# Fitting a nanobody to the putative toxin RelG

This site on the putative toxin RelG from Desulfobacteraceae poses a mixed chemical problem. Aromatic rings lie close to lysines and arginines, on a surface built from both helix and strand. A binder has to cover the greasy parts without stranding the charges away from water.

The target sequence: MYRVSFTPVAAEMFHSLHPDIRKEIKAATKELYNNPWLGKHLEDCLASFYSLRVKRYRIIYKVDNEKRIVVVCAIGHRRDVYDVASELL

The starting nanobody: QVQLVESGGGLVQAGGSLKVSCAASGRTFSIEIMAWFRQAPGKEREFVSGINRGGSTQYADSVKGRFTISRDNTKNTVSLQMDSLKPEDTAVYYCAATFLIIEQFSDEDFFDYWGQGTQVTVSS

The predicted pose of the binder on its target:
């Protein structure tokens, strides 16, 4: 099993979400504990990231296989997913 | 899949001491942080103290120097030693746990598992 971590930036983004979507995001992070590869592996300059779908939102995360940790880096609306991920580079 | 049970609450005079404990059962290997929160009548629940898997601790400013959080590795128990108690420490004390690694242990929204609470009353 992998451990799941939130960066401070991701925690701030989590708090800005409506309470209903916050519950769904937290449920989705529990699934990453069991399977860190559930998200779509992003391409090109964003290849270090995965994107997990939660309704209209995306969880942007990295997988550290050596430490067996999933690092949630950002949470964003699907319209903004590439901008959010690009700002993390 | 984690159950938390608090114990040790009670009535104590101001300036006294009390120890509350929290026993975890179930999938305890998944717990990253155990923490104590408290809620006084008419107030919002507030962070008191937390301890992560590595033994690092955090305390609310209002309890620093008076409260000590610790854990017993053999019993999956986290304890809060409360010294120099004040009437404003009167509250229901809740044990909480999360499987997430977070930098601020005070971030209540990330805690999925909660006990039923234990009453601590400090008389003047």
């Amino acid at each position: 099993m992998y451990r799941v971590s939130f960066t401070p930036v991701a925690a701030e983004m989590f708090h800005s979400l409506h309470p209903d979507i916050r519950k769904e995001i937290k449920a989705a992070t529990k699934e990453l504990y069991n399977n860190p590869w559930l998200g779509k592996h992003l391409e090109d300059c964003l290849a270090s990231f995965y994107s997990l779908r939660v309704k209209r939102y995306r969880i942007i995360y990295k997988v550290d296989n050596e430490k067996r940790i999933v690092v949630v880096c950002a949470i964003g609306h699907r319209r903004d997913v590439y901008d959010v991920a690009s700002e993390l580079l | 899949q984690v159950q938390l049970v608090e114990s040790g609450g009670g009535l104590v005079q101001a300036g006294g001491s009390l120890k509350v404990s929290c026993a975890a059962s179930g999938r305890t290997f998944s717990i990253e942080i155990m923490a104590w929160f408290r809620q006084a009548p008419g107030k919002e629940r507030e962070f008191v103290s937390g301890i992560n898997r590595g033994g690092s601790t955090q305390y609310a400013d209002s309890v620093k120097g008076r409260f000590t959080i610790s854990r017993d590795n053999t019993k999956n128990t986290v304890s809060l030693q409360m010294d120099s108690l004040k009437p404003e420490d009167t509250a229901v004390y809740y044990c909480a746990a999360t499987f997430l690694i977070i930098e601020q242990f005070s971030d209540e929204d990330f805690f999925d598992y909660w006990g039923q609470g234990t009453q601590v009353t400090v008389s003047s």

Residues are numbered sequentially along each chain, not by an antibody scheme. All structures and binding outcomes here are computed, and none is measured.

The nanobody works mainly through its CDR3 loop, which holds every replaced position unless noted. Each round modifies the running best, initially the starting design, and is compared with it.

## Round 1: Phe99Trp + Phe111Glu

Problem: The binder's Phe99 rests against target Lys30, and its Phe111 grazes target Lys26. Could Phe99Trp + Phe111Glu tighten the predicted hold?

Solution: No, the predicted hold is far looser. The variant has no reliable pose, so its contacts cannot be read. A larger ring or a new charge might disturb the loop, but the two are not separated here.

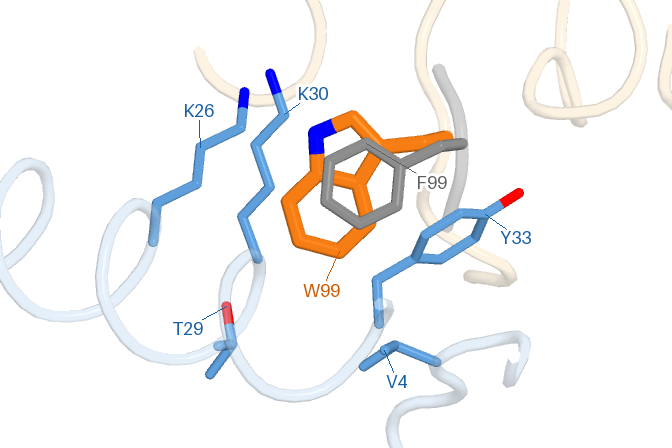
Phe99Trp near target Lys26, Lys30 and Tyr33, with the old side chain gray, the new one orange and target residues blue. Each close-up shows one of several predicted models, with close polar atoms joined by dashes; some don't hold up in repeat predictions, and the text doesn't count them.

## Round 2: Asp109Leu

Problem: The binder's Asp109 lies against target His15 and hydrogen-bonds to it, with a backbone hydrogen bond to target Lys26. How does Asp109Leu alter predicted recognition?

Solution: Predicted recognition improves, and this becomes the running best. Leu109 keeps the backbone bond and nestles against target Phe14, His15 and Arg22, although binder Asp112 stops packing against Lys26. Covering the rings and the arginine's hydrocarbon stem is probably worth more than the lost hydrogen bond.

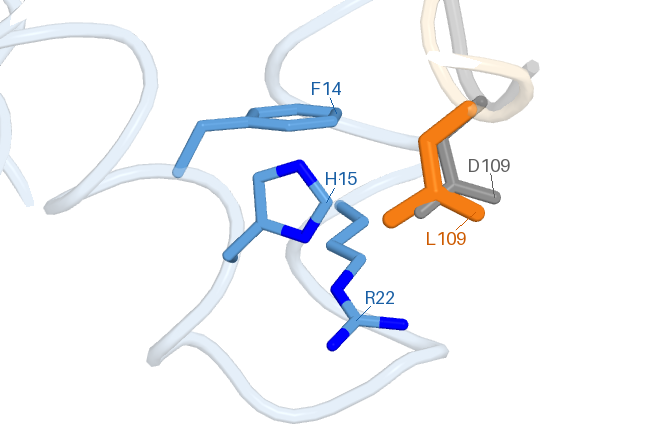
Asp109Leu with target Phe14, His15 and Arg22.

## Round 3: Leu100Ile + Phe110Ile

Problem: The binder's Leu100 touches target Val4 and Phe6, while its Phe110 covers target Phe6, Ala11 and Phe14. What is the expected effect of Leu100Ile + Phe110Ile?

Solution: Binding is expected to diminish sharply. Ile100 trades Val4 for target Lys26, and Ile110 reaches only Phe14. Binder Ile102 gains packing against Phe6 and Ala11, and Asp107 pairs with target Arg22, but Leu109 leaves His15. Branching next to the backbone may fit this patch poorly at either position.

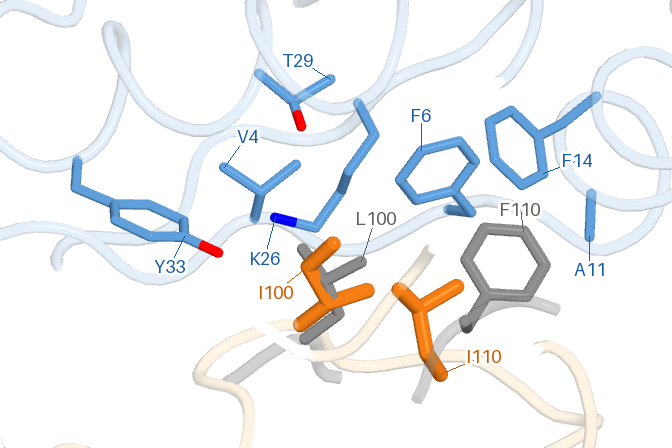
Leu100Ile + Phe110Ile with target Val4, Phe6, Ala11, Phe14 and Lys26.

## Round 4: Leu109Asn

Problem: The binder's Leu109 sits against target Phe14, His15 and Arg22. Does predicted binding rise after Leu109Asn?

Solution: No, it is predicted to fall steeply. Asn109 hydrogen-bonds to His15 but gives up the nonpolar packing, and binder Asp107 loses its own grip on His15. Although binder Asp112 settles back against target Lys26, this spot appears to prefer hydrocarbon to a polar group of similar size.

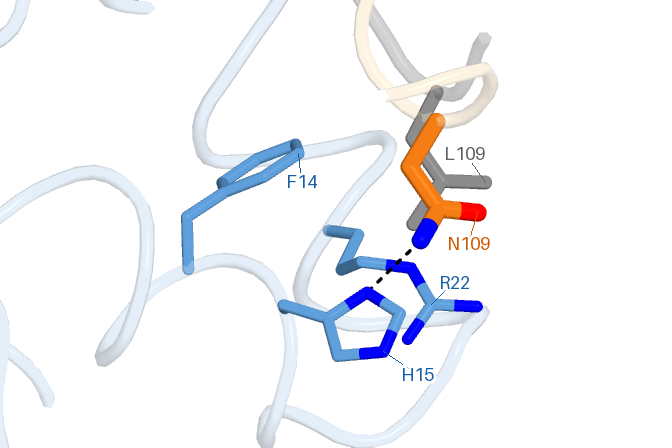
Leu109Asn with target Phe14, His15 and Arg22.

## Round 5: Leu109Ile + Tyr113Lys

Problem: The binder's Leu109 meets target Phe14, His15 and Arg22, and its Tyr113 brushes target Lys30. What does Leu109Ile + Tyr113Lys do to the modelled strength of the complex?

Solution: It weakens the modelled complex. Ile109 keeps Phe14 and His15 but misses Arg22, and Lys113 finds no lasting partner. The altered branching could be responsible, as could an added positive charge near a lysine-rich helix.

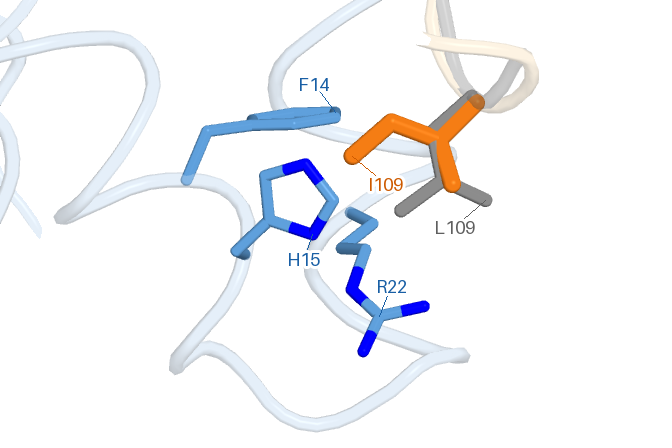
Leu109Ile with target Phe14, His15 and Arg22.

## Round 6: Asp107Asn + Tyr113Asn

Problem: The binder's Asp107 leans on target His15 and hydrogen-bonds to it, while its Tyr113 skims target Lys30. Could Asp107Asn + Tyr113Asn tighten the predicted hold?

Solution: No, the predicted hold is much looser. Asn107 still touches His15 but without the hydrogen bond, and Asn113 makes no consistent contact. The missing bond is a plausible cause, though losing the tyrosine may also count.

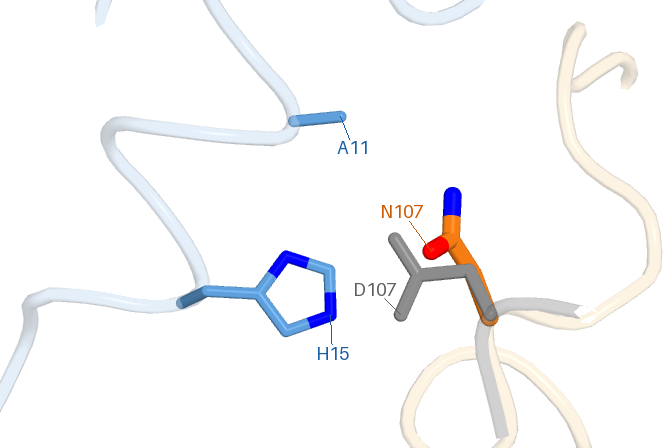
Asp107Asn with target Ala11 and His15.

## Round 7: Leu109Trp

Problem: The binder's Leu109 packs against target Phe14, His15 and Arg22, with a backbone bond to target Lys26. How does Leu109Trp alter predicted recognition?

Solution: Predicted recognition worsens greatly. Trp109 keeps all the same partners, so the contacts do not explain the drop. The rigid indole may be too bulky to sit there without strain.

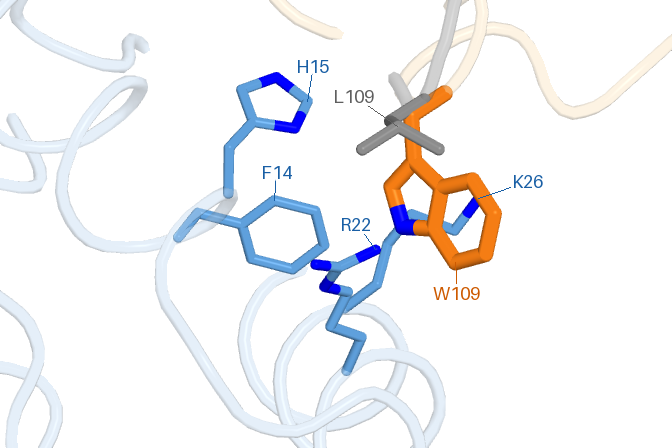
Leu109Trp with target Phe14, His15, Arg22 and Lys26.

## Round 8: Phe29Leu + Phe99Ser

Problem: The binder's Phe29, in CDR1, lightly touches target Met1 and Tyr33. Its Phe99 now lies against target Lys30 and Tyr33. What is the expected effect of Phe29Leu + Phe99Ser?

Solution: Little change in binding is expected, and the running best stands. Leu29 has no stable contact, and Ser99 exchanges packing for a backbone hydrogen bond to Tyr33. Neither ring seems essential, although gains and losses could be cancelling.

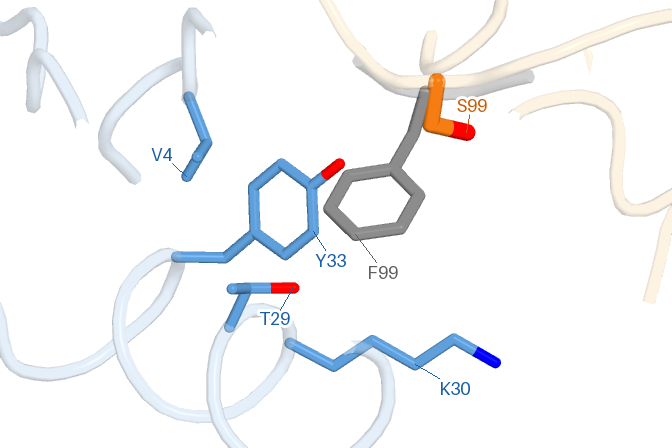
Phe99Ser with target Thr29, Lys30 and Tyr33.

## Round 9: Phe99Glu + Ile102Leu

Problem: The binder's Phe99 rests on target Lys30 and Tyr33, and its Ile102 just reaches target Phe6. Does predicted binding rise after Phe99Glu + Ile102Leu?

Solution: Yes, it is predicted to rise, and both replacements join the running best. Glu99 makes a backbone hydrogen bond to Tyr33, Leu102 still only grazes Phe6, and binder Asp107 keeps its bond to target His15 but loses the packing. Serine made the same backbone bond, so that alone is an unlikely explanation. A negative charge near the target's lysines may help, though no new salt bridge appears and Leu102 may contribute.

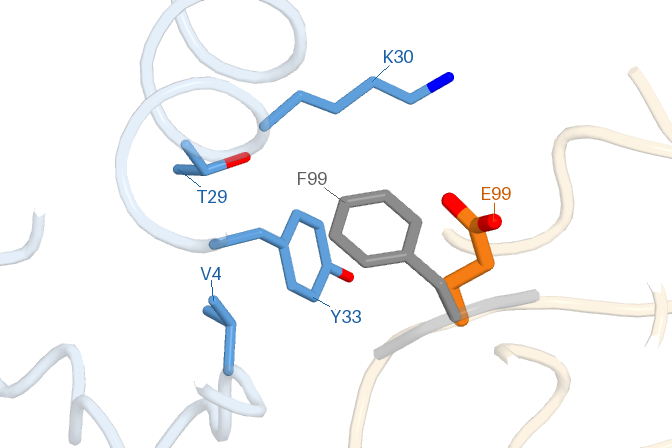
Phe99Glu with target Thr29, Lys30 and Tyr33.

## Round 10: Asp107Ser + Tyr113Phe

Problem: The binder's Asp107 hydrogen-bonds to target His15, while its Tyr113 now has no regular partner. What does Asp107Ser + Tyr113Phe do to the modelled strength of the complex?

Solution: The modelled complex is weaker. Ser107 hardly reaches His15, and Phe113 stays clear of the target. Serine may be too short to keep the bond, but its effect is not isolated.

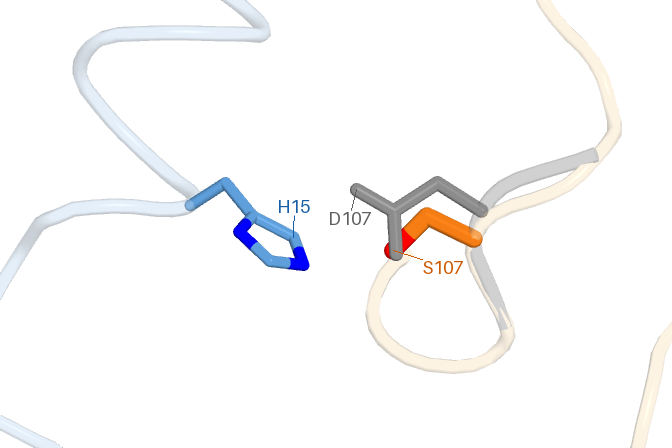
Asp107Ser with target His15.

## Round 11: Glu32Leu + Tyr113Ile

Problem: The binder's Glu32, in CDR1, forms a salt bridge with target Arg3, and its Tyr113 has no persistent contact. Could Glu32Leu + Tyr113Ile tighten the predicted hold?

Solution: No, the predicted hold loosens greatly. Neither new residue engages the target, and binder Glu99 loses its backbone bond to target Tyr33. Removing the acid probably hurts, especially as binder Arg53 puts a like charge near Arg3. Ile113 could also be unsettling the loop.

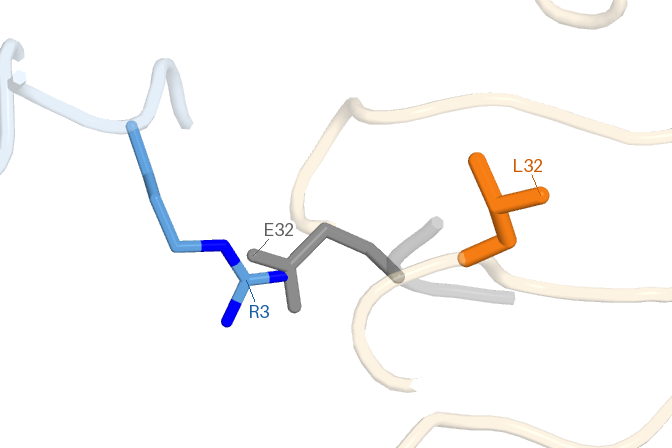
Glu32Leu with target Arg3.

## Round 12: Ile101Tyr + Asp107His

Problem: The binder's Ile101 lies against target Arg3, Ser5 and Ile69, pairing backbone to backbone with target Val4 and Phe6. Its Asp107 bonds to target His15. How does Ile101Tyr + Asp107His alter predicted recognition?

Solution: Predicted recognition is far worse, and no trustworthy pose emerges. Tyrosine might crowd the strand pairing, or histidine might fail to stand in for the acid.

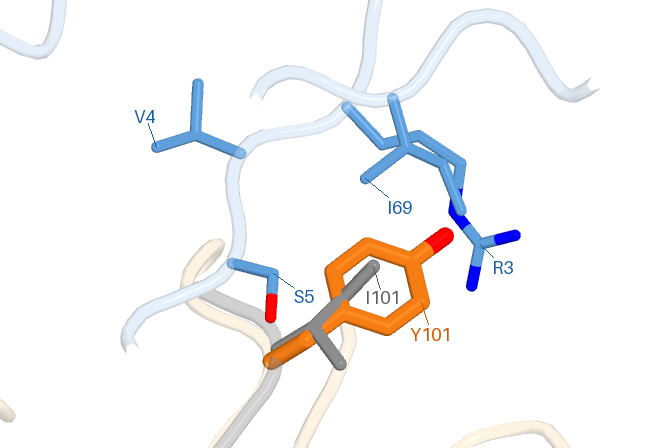
Ile101Tyr laid onto the earlier design's pose, with target Arg3, Val4, Ser5 and Ile69.

## Round 13: Ile101Val

Problem: The binder's Ile101 pairs with the target strand and touches target Arg3, Ser5 and Ile69. What is the expected effect of Ile101Val?

Solution: A large loss of binding is expected. Val101 retains the same neighbours and backbone bonds, so the contacts offer no explanation. Being one carbon smaller, it may fill the space less snugly.

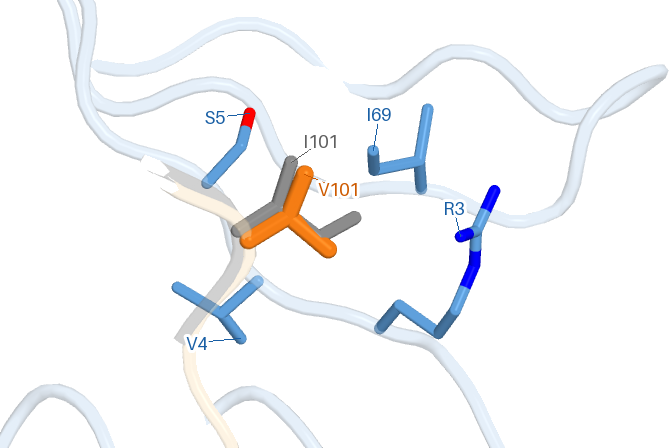
Ile101Val with target Arg3, Val4, Ser5 and Ile69.

## Round 14: Phe111Asp + Asp112Leu

Problem: The binder's Phe111 has no consistent target contact, while its Asp112 forms a salt bridge with target Lys26. Does predicted binding rise after Phe111Asp + Asp112Leu?

Solution: No, it is predicted to fall a long way, and the pose becomes uncertain. Leucine cannot make the salt bridge, and Phe111 may have been supporting the loop's shape. Either could account for the result.

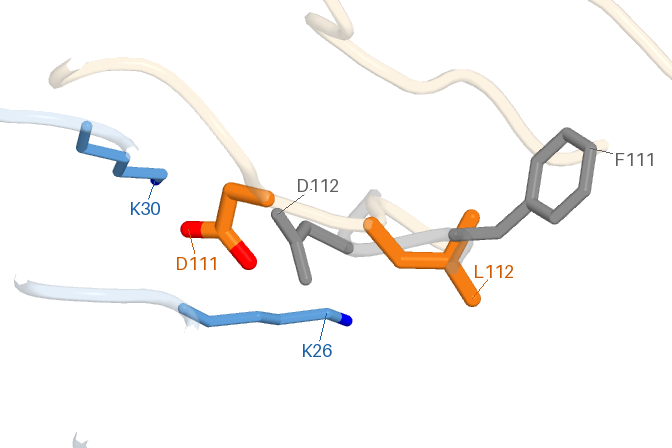
Phe111Asp + Asp112Leu laid onto the earlier design's pose, with target Lys26 and Lys30.

## Round 15: Gln58Glu + Phe110Leu

Problem: The binder's Gln58, in CDR2, makes no lasting target contact, and its Phe110 covers target Phe6, Ala11 and Phe14. What does Gln58Glu + Phe110Leu do to the modelled strength of the complex?

Solution: It strengthens the modelled complex, and both replacements enter the running best. Leu110 keeps Phe6 and Phe14 but releases Ala11. Binder Leu102 now packs against Phe6, and Asp107 rests on target His15 again. The smaller side chain may let the loop settle closer. Glu58 has no steady partner, but its charge could help from a distance.

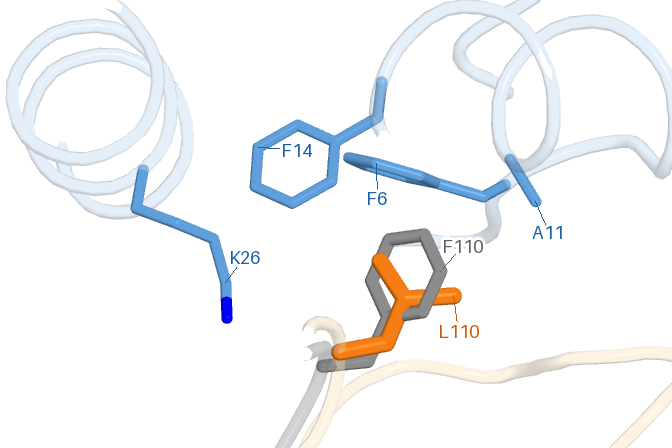
Phe110Leu with target Phe6, Ala11, Phe14 and Lys26.

## Round 16: Ile101Leu + Asp112Gln

Problem: The binder's Ile101 contacts target Arg3, Val4, Ser5 and Ile69, and its Asp112 pairs with target Lys26. Could Ile101Leu + Asp112Gln tighten the predicted hold?

Solution: No, the predicted hold is far looser, with no dependable pose. Leucine favors a strand conformation less than isoleucine does, and glutamine lacks the charge for a salt bridge. Both are plausible causes.

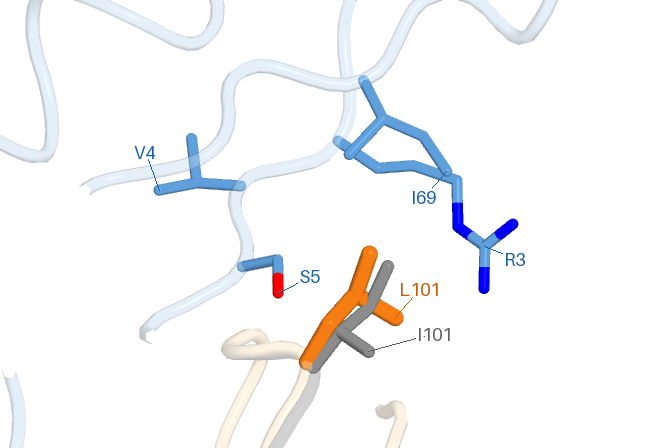
Ile101Leu laid onto the earlier design's pose, with target Arg3, Val4, Ser5 and Ile69.

## Round 17: Leu109Phe + Phe111Trp

Problem: The binder's Leu109 now touches target His15 and Arg22, and its Phe111 grazes target Lys26. How does Leu109Phe + Phe111Trp alter predicted recognition?

Solution: Predicted recognition worsens sharply. Phe109 adds target Phe14, both new residues make backbone bonds to Lys26, and binder Arg53 is no longer close to target Arg3. These changes look helpful and do not explain the result. The extra bulk may strain the loop.

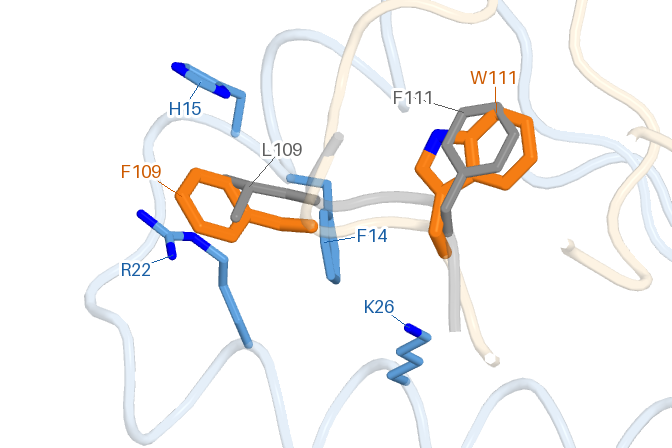
Leu109Phe + Phe111Trp with target Phe14, His15, Arg22 and Lys26.

## Round 18: Glu99Gln + Leu109Phe

Problem: The binder's Glu99 rests against target Tyr33 with a backbone bond to it, and its Leu109 meets target His15 and Arg22. What is the expected effect of Glu99Gln + Leu109Phe?

Solution: Binding is expected to diminish. Both positions keep their partners and Phe109 adds a backbone bond to target Lys26, but binder Ile101 slips off target Ile69. The lost charge, the larger ring or both may be responsible.

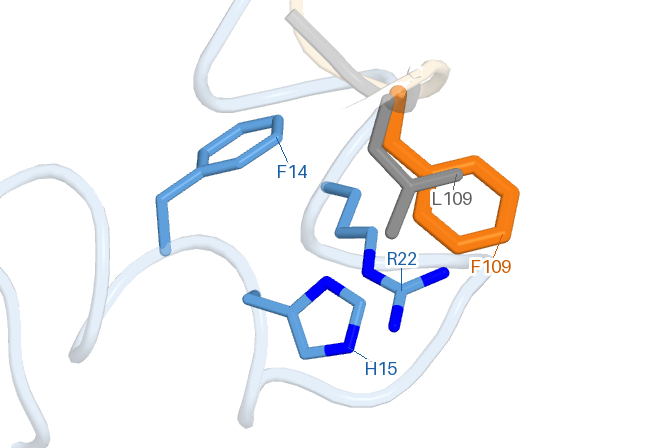
Leu109Phe with target Phe14, His15 and Arg22.

## Round 19: Asp107Asn

Problem: The binder's Asp107 lies against target His15 and hydrogen-bonds to it. Does predicted binding rise after Asp107Asn alone?

Solution: No, it is predicted to fall steeply. Asn107 loses the bond and only skims target Ala11 and His15. Since the two side chains are nearly the same shape, the carboxylate itself appears to matter, probably as the stronger hydrogen-bond acceptor.

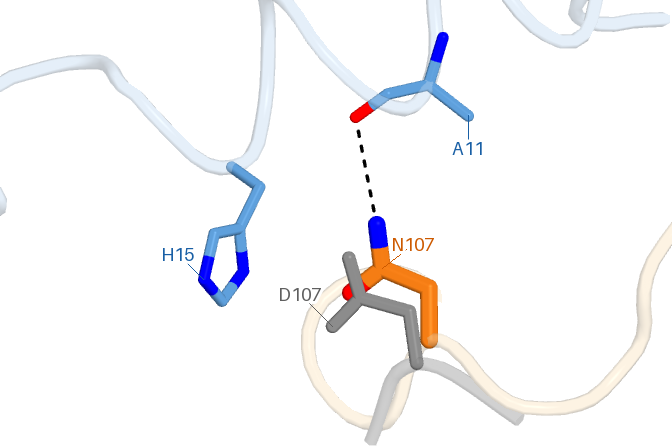
Asp107Asn with target Ala11 and His15.

## What this target wants

The best design comes from round 15 and carries Gln58Glu + Phe99Glu + Ile102Leu + Asp109Leu + Phe110Leu. It is predicted to bind far better than the start, with a confidently modelled interface.

Its sequence: QVQLVESGGGLVQAGGSLKVSCAASGRTFSIEIMAWFRQAPGKEREFVSGINRGGSTEYADSVKGRFTISRDNTKNTVSLQMDSLKPEDTAVYYCAATELILEQFSDELLFDYWGQGTQVTVSS

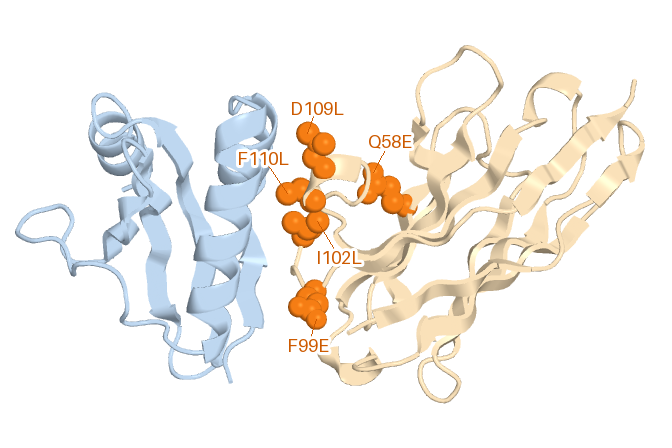
The whole final complex, with the target pale blue, the binder pale orange and side chains that differ from the start as orange spheres.

The predictions favor a CDR3 that pairs with the target's strand at Val4 and Phe6, with isoleucine at binder position 101, where even valine is costly. Around it they favor medium-sized nonpolar side chains: leucines at binder positions 100, 102 and 110 cover target Phe6 and its neighbours, and Leu109 meets target His15 and Arg22. Of these leucines, only the one at 109 is tested alone.

At the rim, the predictions favor acids. Binder Asp107, facing target His15, has the clearest support. The evidence for binder Glu32 against target Arg3, Asp112 against target Lys26 and Glu99 beside target Tyr33 comes only from paired replacements.

The predictions argue against removing those acids, trimming binder Ile101, or putting a polar group or a bulky ring at position 109. On this surface, a close fit appears to count for more than extra size or extra contacts.